The target is a bacterial DNA starvation/stationary phase protection protein.

Target sequence: MSVAEAPAPSAVQDTETAAELQPTLVELIALSLMAKQAHWNVTGPFFRPLHQHFDEIADAARGWADDVAERLEAIGVAADGRAPTVVTTSGLSPMPEGKLDGPTAVSLVTDRMAEIAHRVRHRVRQLDDSDLLSQDVLIEVARGLEKHLWMLREQLTRP

Starting minibinder sequence: SPYSFKDQELFDYIRRRIRELSPEEQRKFLPLLEEIEREARANPDAEKEMLAELRALLRRIREARRAQQ

Computed backbone of the complex, before any changes:
Amino acid sequence: MSVAEAPAPSAVQDTETAAELQPTLVELIALSLMAKQAHWNVTGPFFRPLHQHFDEIADAARGWADDVAERLEAIGVAADGRAPTVVTTSGLSPMPEGKLDGPTAVSLVTDRMAEIAHRVRHRVRQLDDSDLLSQDVLIEVARGLEKHLWMLREQLTRP
Amino acid sequence: SPYSFKDQELFDYIRRRIRELSPEEQRKFLPLLEEIEREARANPDAEKEMLAELRALLRRIREARRAQQ
Repeated sequence: MSVAEAPAPSAVQDTETAAELQPTLVELIALSLMAKQAHWNVTGPFFRPLHQHFDEIADAARGWADDVAERLEAIGVAADGRAPTVVTTSGLSPMPEGKLDGPTAVSLVTDRMAEIAHRVRHRVRQLDDSDLLSQDVLIEVARGLEKHLWMLREQLTRP
Repeated sequence: SPYSFKDQELFDYIRRRIRELSPEEQRKFLPLLEEIEREARANPDAEKEMLAELRALLRRIREARRAQQ
């Protein structure tokens, strides 16, 4: 029997990294569903560009979720994207049911994306000087979220 | 050892990120990465310095990618 040893430094770091990646994964999965809900239910004079933009957001969120999940797997942590996990742990307000006028749909998606971006920027800071690879993955997610947020906020600019 | 499996994963990742750039920018950044790798192998006690250099290089790579958009 070998003497019990402290876990290797990389295993401790991987656990700390996973604590940042797993919440990001569920938030991005939730975002993709929320964007699809808006994509299907938006109405009004700007229907076509909003319909298309919400679908682009949903696709982007799916891609970022895949990037985050694959990083979890690469550090030896099973990604958990199951629907019950997303519902119980994302901490995001649900989209309302039914049809949405354009300004309402934009506000709802913007508010949820802004919350996710805020959380992801914090997680980027938590990975400073520890896991630069995982940090880079989250920086790219934050950059993409901020680009879409800018575009959505322009839709809310009053004349 | 001065060069872990985690360090190799990070170098490989950054190399992949560089390959997403234009050929001109690849010619700029690949030699910088190779210099850092050579220094890391030669200076096994300087892991913090290696990580600082890689962090700065990644920032420059992200800026270069942003300029291509």

All structures and binding outcomes here come from computer prediction, and none has been measured in an experiment.

The first candidate puts lysine in place of the binder's Glu9 and histidine in place of Tyr13, both on helix 1. Glu9 forms a salt bridge with the target's Arg71 and rests against its Leu133, while Tyr13 lies on Leu133 and Asp136 and hydrogen-bonds to the latter. The variant is predicted to bind far less strongly than its parent, the starting design, and has no reliable docked position. Lysine may repel Arg71 and histidine may fall short of Asp136, but the two effects can't be separated.

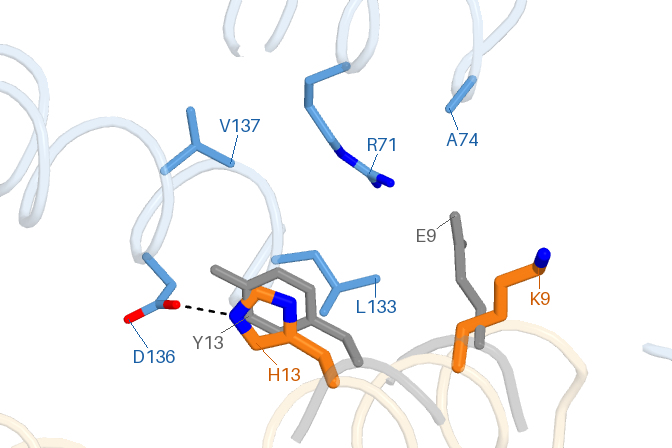
Lysine for Glu9 and histidine for Tyr13 by the target's Arg71, Leu133 and Asp136, with old side chains gray, new ones orange and target residues blue. Only one of the repeated predictions is pictured each time, with dashes for its possible hydrogen bonds; some don't hold up in repeat predictions, and the text doesn't count them.

Next is leucine alone in place of Glu9, the partner of the target's Arg71. In the computational screen, this is predicted to weaken binding sharply, and the binder's placement becomes uncertain. Leucine could in principle pack on the target's Leu133, so the missing negative charge is the likely problem.

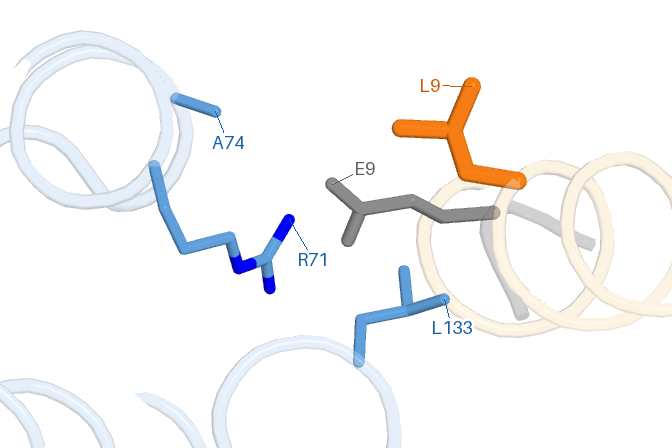
Leucine in place of Glu9, with the target's Arg71, Ala74 and Leu133.

Now take glutamate in place of Lys6, asparagine in place of Leu51 and lysine in place of Arg62. Lys6 pairs with the target's Asp14 and sits near its Arg71. On helix 3, Leu51 grazes the target's Leu132, and Arg62 bridges to Asp136 while leaning on Ile139. The predicted outcome, relative to the parent, is a large loss, with no dependable pose. Either of the two salt bridges could be the casualty.

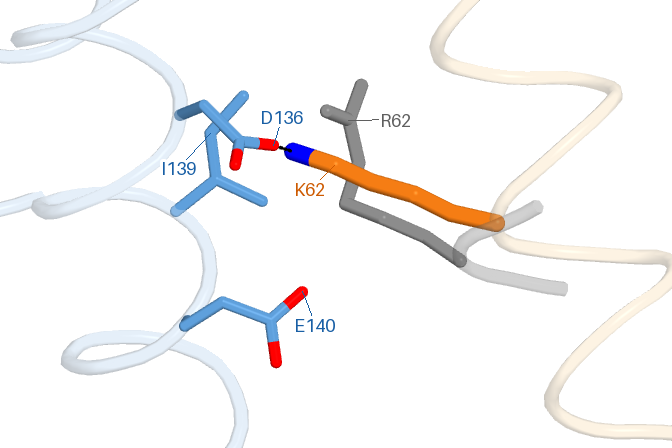
Lysine in place of Arg62, with the target's Asp136, Ile139 and Glu140.

Another candidate has methionine in place of both Leu10 and Leu51, plus aspartate in place of Tyr13. Leu10 nestles against the target's Leu132 and Leu133, Leu51 skims Leu132, and Tyr13 hydrogen-bonds to Asp136. The computed verdict is greatly reduced binding, and the complex can't be modelled with confidence. Aspartate is my main suspect, since it swaps a ring for a negative charge beside the target's Asp136, though it isn't tested alone.

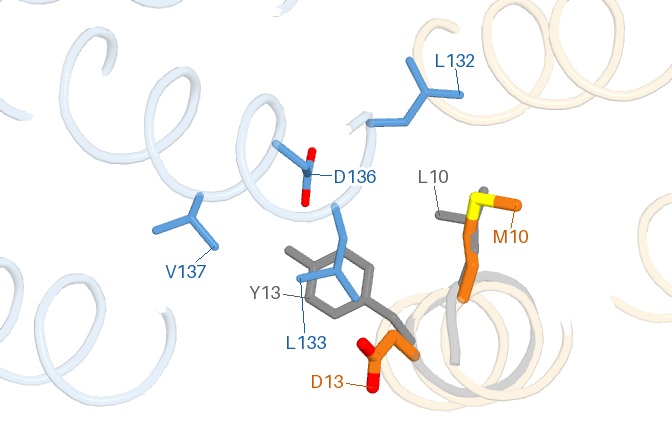
Aspartate for Tyr13 and methionine for Leu10, overlaid on the parent's pose by the target's Leu132, Leu133 and Asp136.

Then comes arginine in place of Glu9, again at the salt bridge to the target's Arg71. When binding is assessed, the variant is predicted to be much weaker than the parent and finds no settled position. Lysine, leucine and arginine all remove the acid here, which fits the inference that Arg71 needs a negative partner.

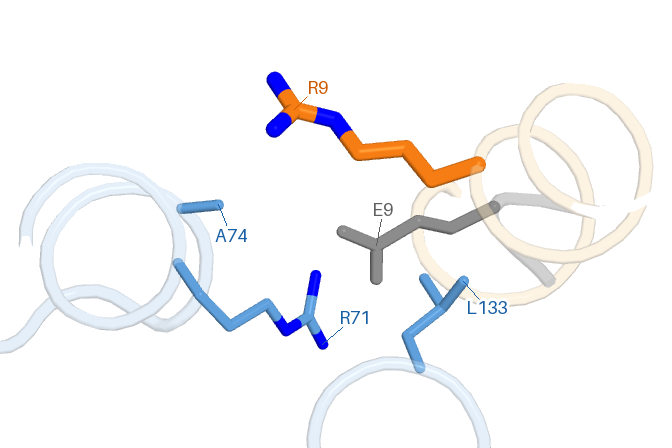
Arginine in place of Glu9, with the target's Arg71, Ala74 and Leu133.

Consider phenylalanine in place of Leu10, asparagine in place of Tyr13 and glutamate in place of Arg65. The first two old residues cover the target's Leu132, Leu133 and Asp136, while Arg65 only brushes its Glu140. The screen predicts a steep drop in binding, without a trustworthy pose. Losing the tyrosine ring, crowding the leucines and bringing an acid near Glu140 are all possible causes.

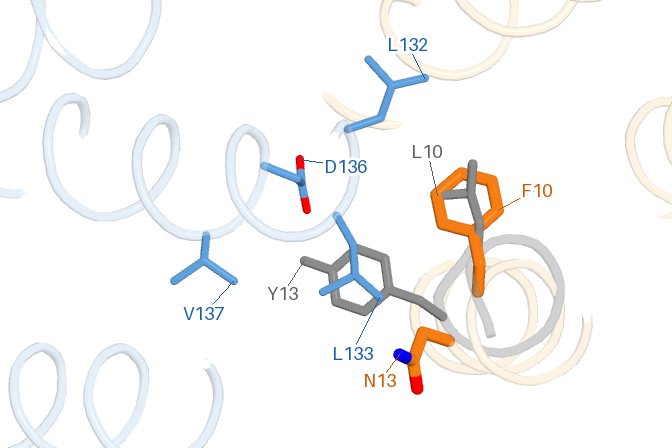
Asparagine for Tyr13 and phenylalanine for Leu10, overlaid on the parent's pose by the target's Leu132, Leu133 and Asp136.

On helix 3, a candidate carries arginine in place of Leu51 and phenylalanine in place of Arg66. Leu51 makes glancing contact with the target's Leu132, and Arg66 lies against its Arg143, positive beside positive. Compared with the parent, the predicted outcome is a gain, so this becomes the new parent. Phe66 keeps the packing on Arg143, and Arg51 still only grazes Leu132. The binder's Arg55 adds a hydrogen bond to the target's Asp128 backbone, and Arg62 now packs on Asp136. An aromatic ring plausibly suits Arg143 better than a like charge, and Arg51 may suit the acidic loop beside Leu132, but the mutations share the credit.

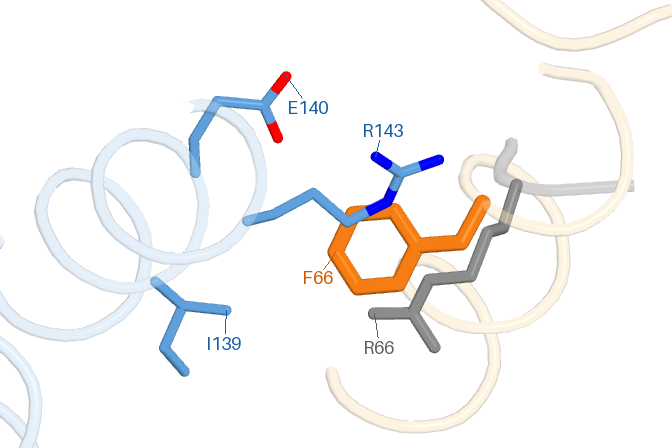
Phenylalanine in place of Arg66, with the target's Ile139, Glu140 and Arg143.

The following mutation is lysine in place of Arg55, which forms salt bridges with the target's Asp128 and Asp129, hydrogen-bonds to the Asp128 backbone and touches Leu132. The modelled verdict is improved binding, and the mutation is carried forward. Lys55 retains just the Asp128 bridge and the Leu132 contact, but the binder's Arg51 now settles onto Leu132. Perhaps the slimmer lysine makes room for its neighbor, which would explain a gain despite its own lost contacts.

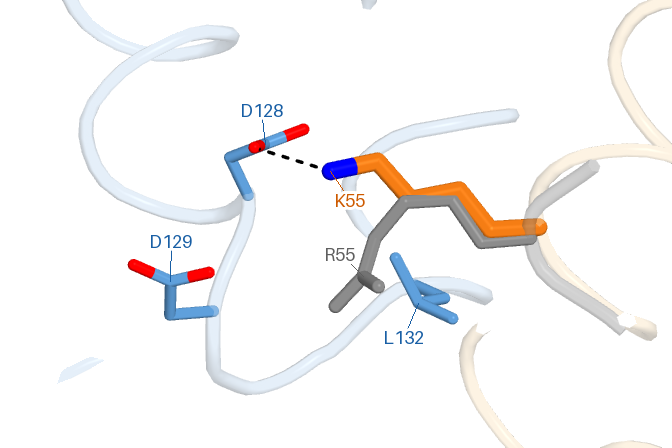
Lysine in place of Arg55, with the target's Asp128, Asp129 and Leu132.

Next come methionine in place of Arg17 and arginine in place of Glu63. Arg17 bridges to the target's Asp136 and Glu140, whereas Glu63 has no lasting contact with the target. This variant is predicted to bind far less strongly than the parent, and its docking is uncertain. Methionine cannot pair with those acids, making it the likelier cause.

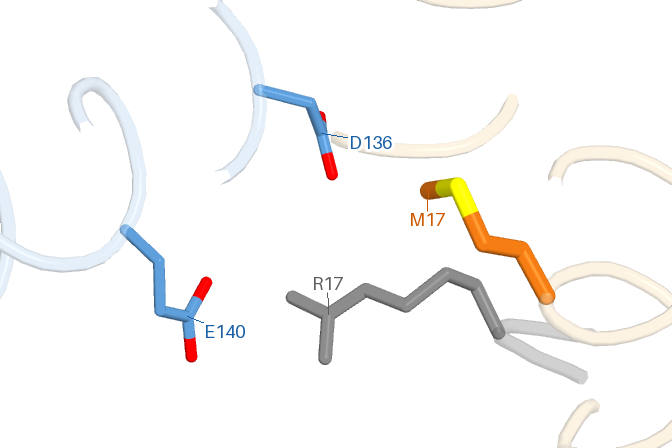
Methionine in place of Arg17, with the target's Asp136 and Glu140.

Serine in place of Asp7 changes a helix 1 residue that makes no steady contact with the target. In the screen, it is predicted to weaken binding. Ser7 stays out of contact too, yet the binder's Arg51 loses its packing on the target's Leu132 and a hydrogen bond to the Ser130 backbone, while Lys6 moves away from Arg71. The effect looks indirect, and the contacts don't reveal how it arises.

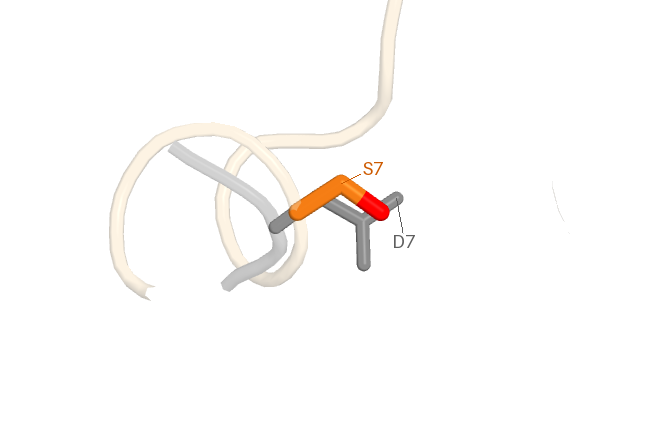
Serine in place of Asp7, with no target residue near enough to show.

Leucine in place of Arg51 restores the starting residue, replacing a side chain that packs on the target's Leu132 and hydrogen-bonds to its Ser130 backbone. Against the parent, the computed outcome is a large loss. Leu51 hardly reaches Leu132, and its side chain cannot donate a hydrogen bond. This single mutation shows that Arg51 matters in this parent, probably through its reach and polar tip.

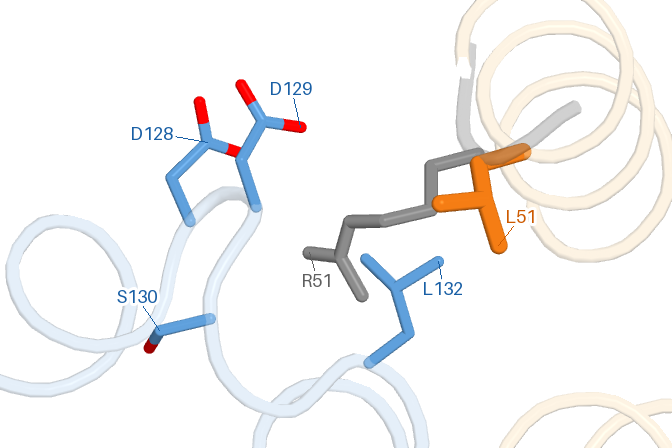
Leucine in place of Arg51, with the target's Asp128, Asp129, Ser130 and Leu132.

Back on helix 1, a candidate has tryptophan in place of Tyr13 and tyrosine in place of Arg17. Both old residues engage the target's Asp136, with Tyr13 also on Leu133 and Arg17 also on Glu140. The predicted verdict is severely reduced binding, with no convincing placement. Two bulky rings may fit poorly, and neither supplies a positive charge for the acids.

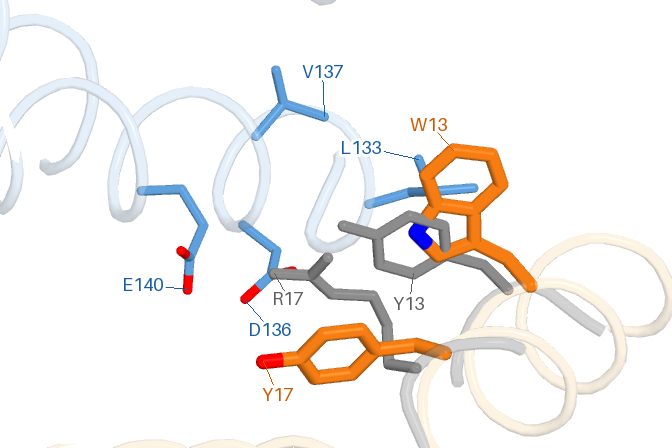
Tryptophan for Tyr13 and tyrosine for Arg17, overlaid on the parent's pose by the target's Leu133, Asp136 and Glu140.

Tyrosine in place of Arg62 alters a residue that lies across the target's Asp136 and Ile139 and forms a salt bridge with the former. Assessed for binding, the variant comes out much weaker than the parent in the prediction, and no clear pose emerges. The site seems to need arginine's charge or its long, flexible shape, and a ring offers neither.

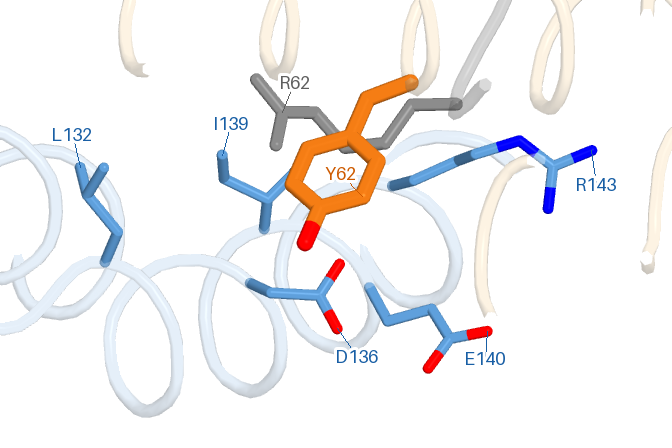
Tyrosine in place of Arg62, with the target's Asp136, Ile139 and neighboring residues.

Another pairing is arginine in place of Lys55 and phenylalanine in place of Leu58. Lys55 contacts the target's Asp128 and Leu132, and Leu58 rests on its Asp136. The screen predicts that binding weakens greatly. Arg55 regains its Asp129 bridge and Asp128 backbone bond but leaves Leu132, and Phe58 still touches Asp136. Meanwhile the binder's Arg51 and Arg62 lose their packing on Leu132 and Asp136, respectively. The drop exceeds the earlier gap between arginine and lysine, suggesting that the larger ring adds a cost by crowding its neighbors.

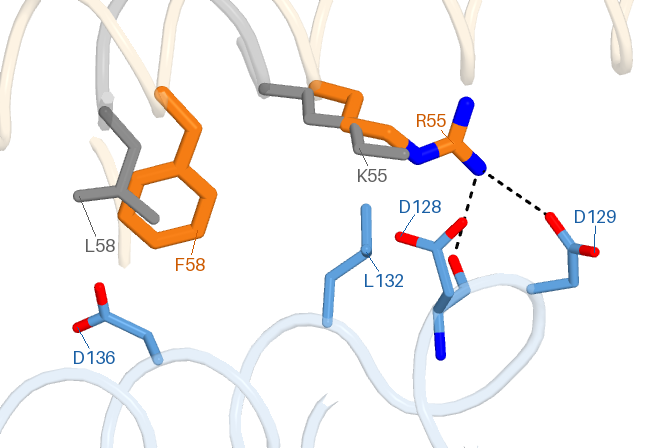
Arginine for Lys55 and phenylalanine for Leu58, with the target's Asp128, Asp129, Leu132 and Asp136.

Now try tryptophan in place of Lys6 and aspartate in place of Lys55. Lys6 touches the target's Ser10 and pairs with its Asp14, while Lys55 pairs with its Asp128. The modelled outcome relative to the parent is a heavy loss, with the binder's position left in doubt. Both salt bridges become impossible, and Asp55 would probably be repelled by the target's Asp128 and Asp129.

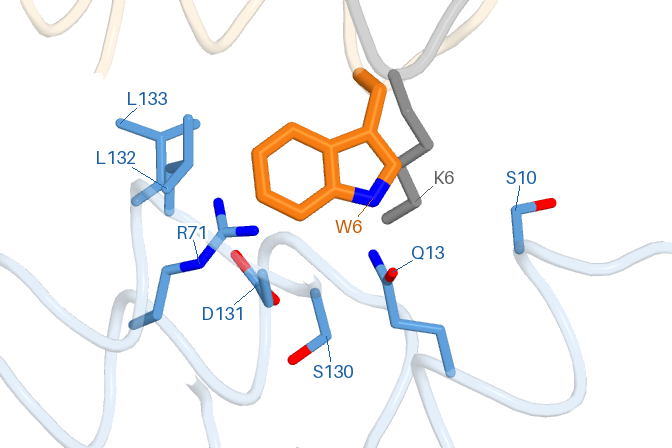
Tryptophan in place of Lys6, with the target's Ser10, Gln13, Arg71 and neighboring residues.

A further candidate combines arginine in place of Leu10, alanine in place of Arg17 and valine in place of Leu58. Leu10 sits on the target's Leu132 and Leu133, Arg17 bridges to Asp136 and Glu140, and Leu58 touches Asp136. The computed verdict is much poorer binding, and no pose is credible. Removing Arg17's charge again could explain it, so this says little about the other two mutations.

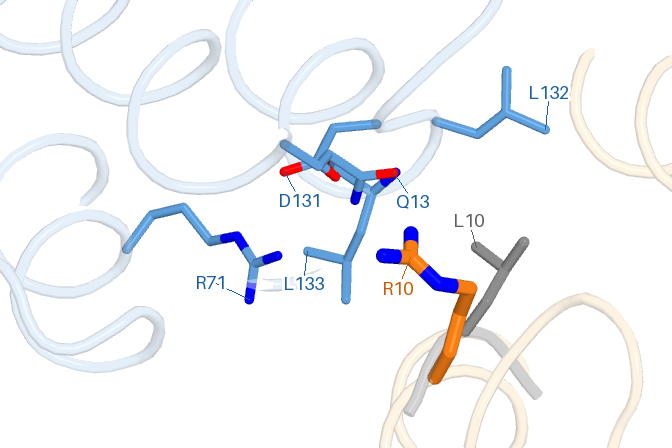
Arginine in place of Leu10, overlaid on the parent's pose by the target's Arg71, Leu132 and Leu133.

Then there is threonine in place of Leu10, lysine in place of Arg17 and histidine in place of Arg51. Leu10 and Arg51 share the target's Leu132, Leu10 also touches Leu133, Arg51 bonds to the Ser130 backbone, and Arg17 pairs with Asp136 and Glu140. The variant is predicted to bind less strongly than the parent. Thr10 keeps only Leu133, Lys17 merely brushes Asp136, and His51 packs on Asp129 and Leu132 without the hydrogen bond. Shorter side chains apparently fail to reach the polar partners, even where the charge is kept.

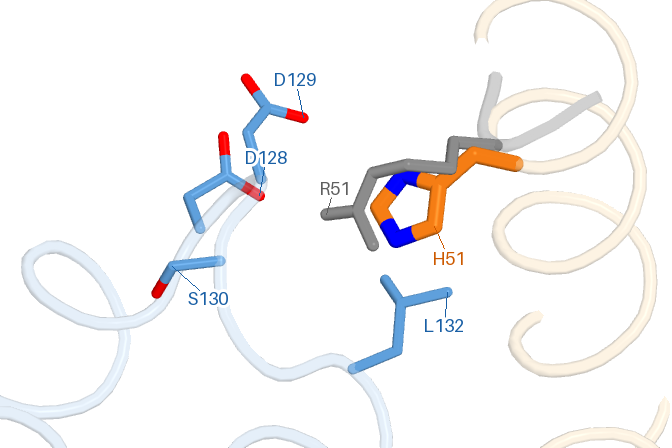
Histidine in place of Arg51, with the target's Asp128, Asp129, Ser130 and Leu132.

Take next leucine in place of Tyr3, lysine in place of Leu10 and asparagine in place of Glu53. Of the old residues, only Leu10 has steady target contacts, with Leu132 and Leu133. In the screen, the combination is predicted to strengthen binding, and all three mutations are kept. Leu3 and Asn53 remain off the interface, while Lys10 packs on Leu133 alone. The binder's Tyr13 gains contact with the target's Val137, and Arg51 with Asp129. Lys55 trades its Leu132 contact for a hydrogen bond to the Asp128 backbone, and Lys6 moves away from Arg71. Lysine's hydrocarbon stem may replace some of leucine's packing while the added net positive charge suits this acidic surface, but no mutation is isolated.

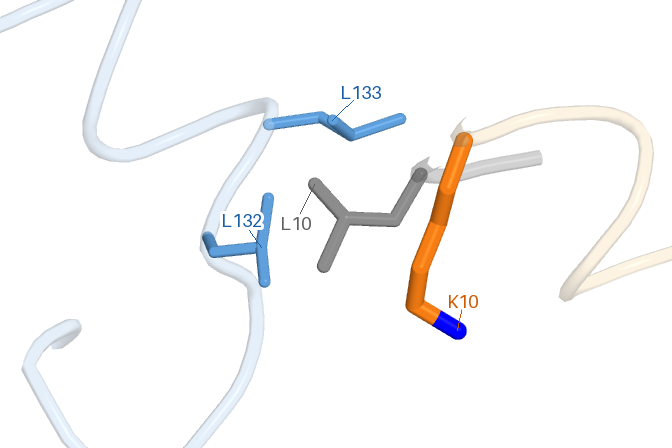
Lysine in place of Leu10, with the target's Leu132 and Leu133.

That last candidate is the best overall, with a confidently modelled interface and predicted binding far above the start. It carries Leu3, Lys10, Arg51, Asn53, Lys55 and Phe66.

Final sequence: SPLSFKDQEKFDYIRRRIRELSPEEQRKFLPLLEEIEREARANPDAEKEMRANLKALLRRIREARFAQQ

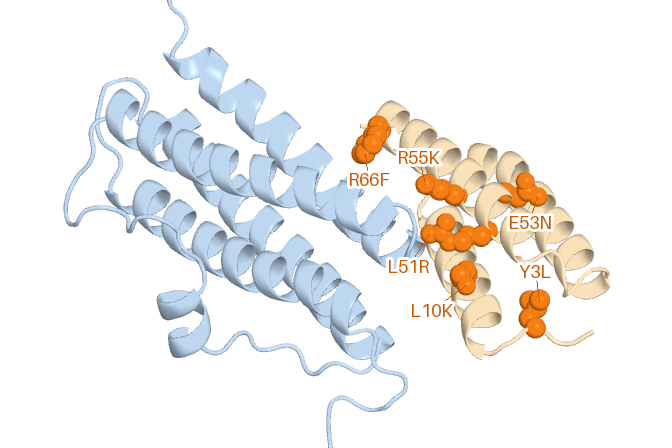
The whole final complex, with the target pale blue, the binder pale orange and side chains that differ from the start as orange spheres.

For this target, the predictions favor long, positively charged side chains along its acidic stretch from Asp128 to Glu140. On the binder, that means Arg17 and Arg62 converging on Asp136, Arg17 and Arg65 pairing with Glu140, and Arg51 reaching the loop at Asp129 and Ser130. Beside Arg51, lysine is preferred to arginine at position 55, facing Asp128. The target's own arginines call for different partners: an acid at binder position 9 for Arg71 and, less certainly, an aromatic ring at 66 for Arg143.

Between these charges, the predictions favor keeping Tyr13, which covers the target's Leu133 and Val137 and hydrogen-bonds to Asp136, though it was only ever replaced alongside other mutations. Leucine fits binder position 58, and position 10 accepts either leucine or lysine against Leu133. The clearest things to avoid are removing the acid at 9, putting leucine at 51 and putting tyrosine at 62. Combined mutations also argue against uncharged residues at 17, acids facing the target's acids and extra bulk at 58. Even the binder's Asp7 is worth keeping, since a residue with no steady target contact can still affect predicted binding.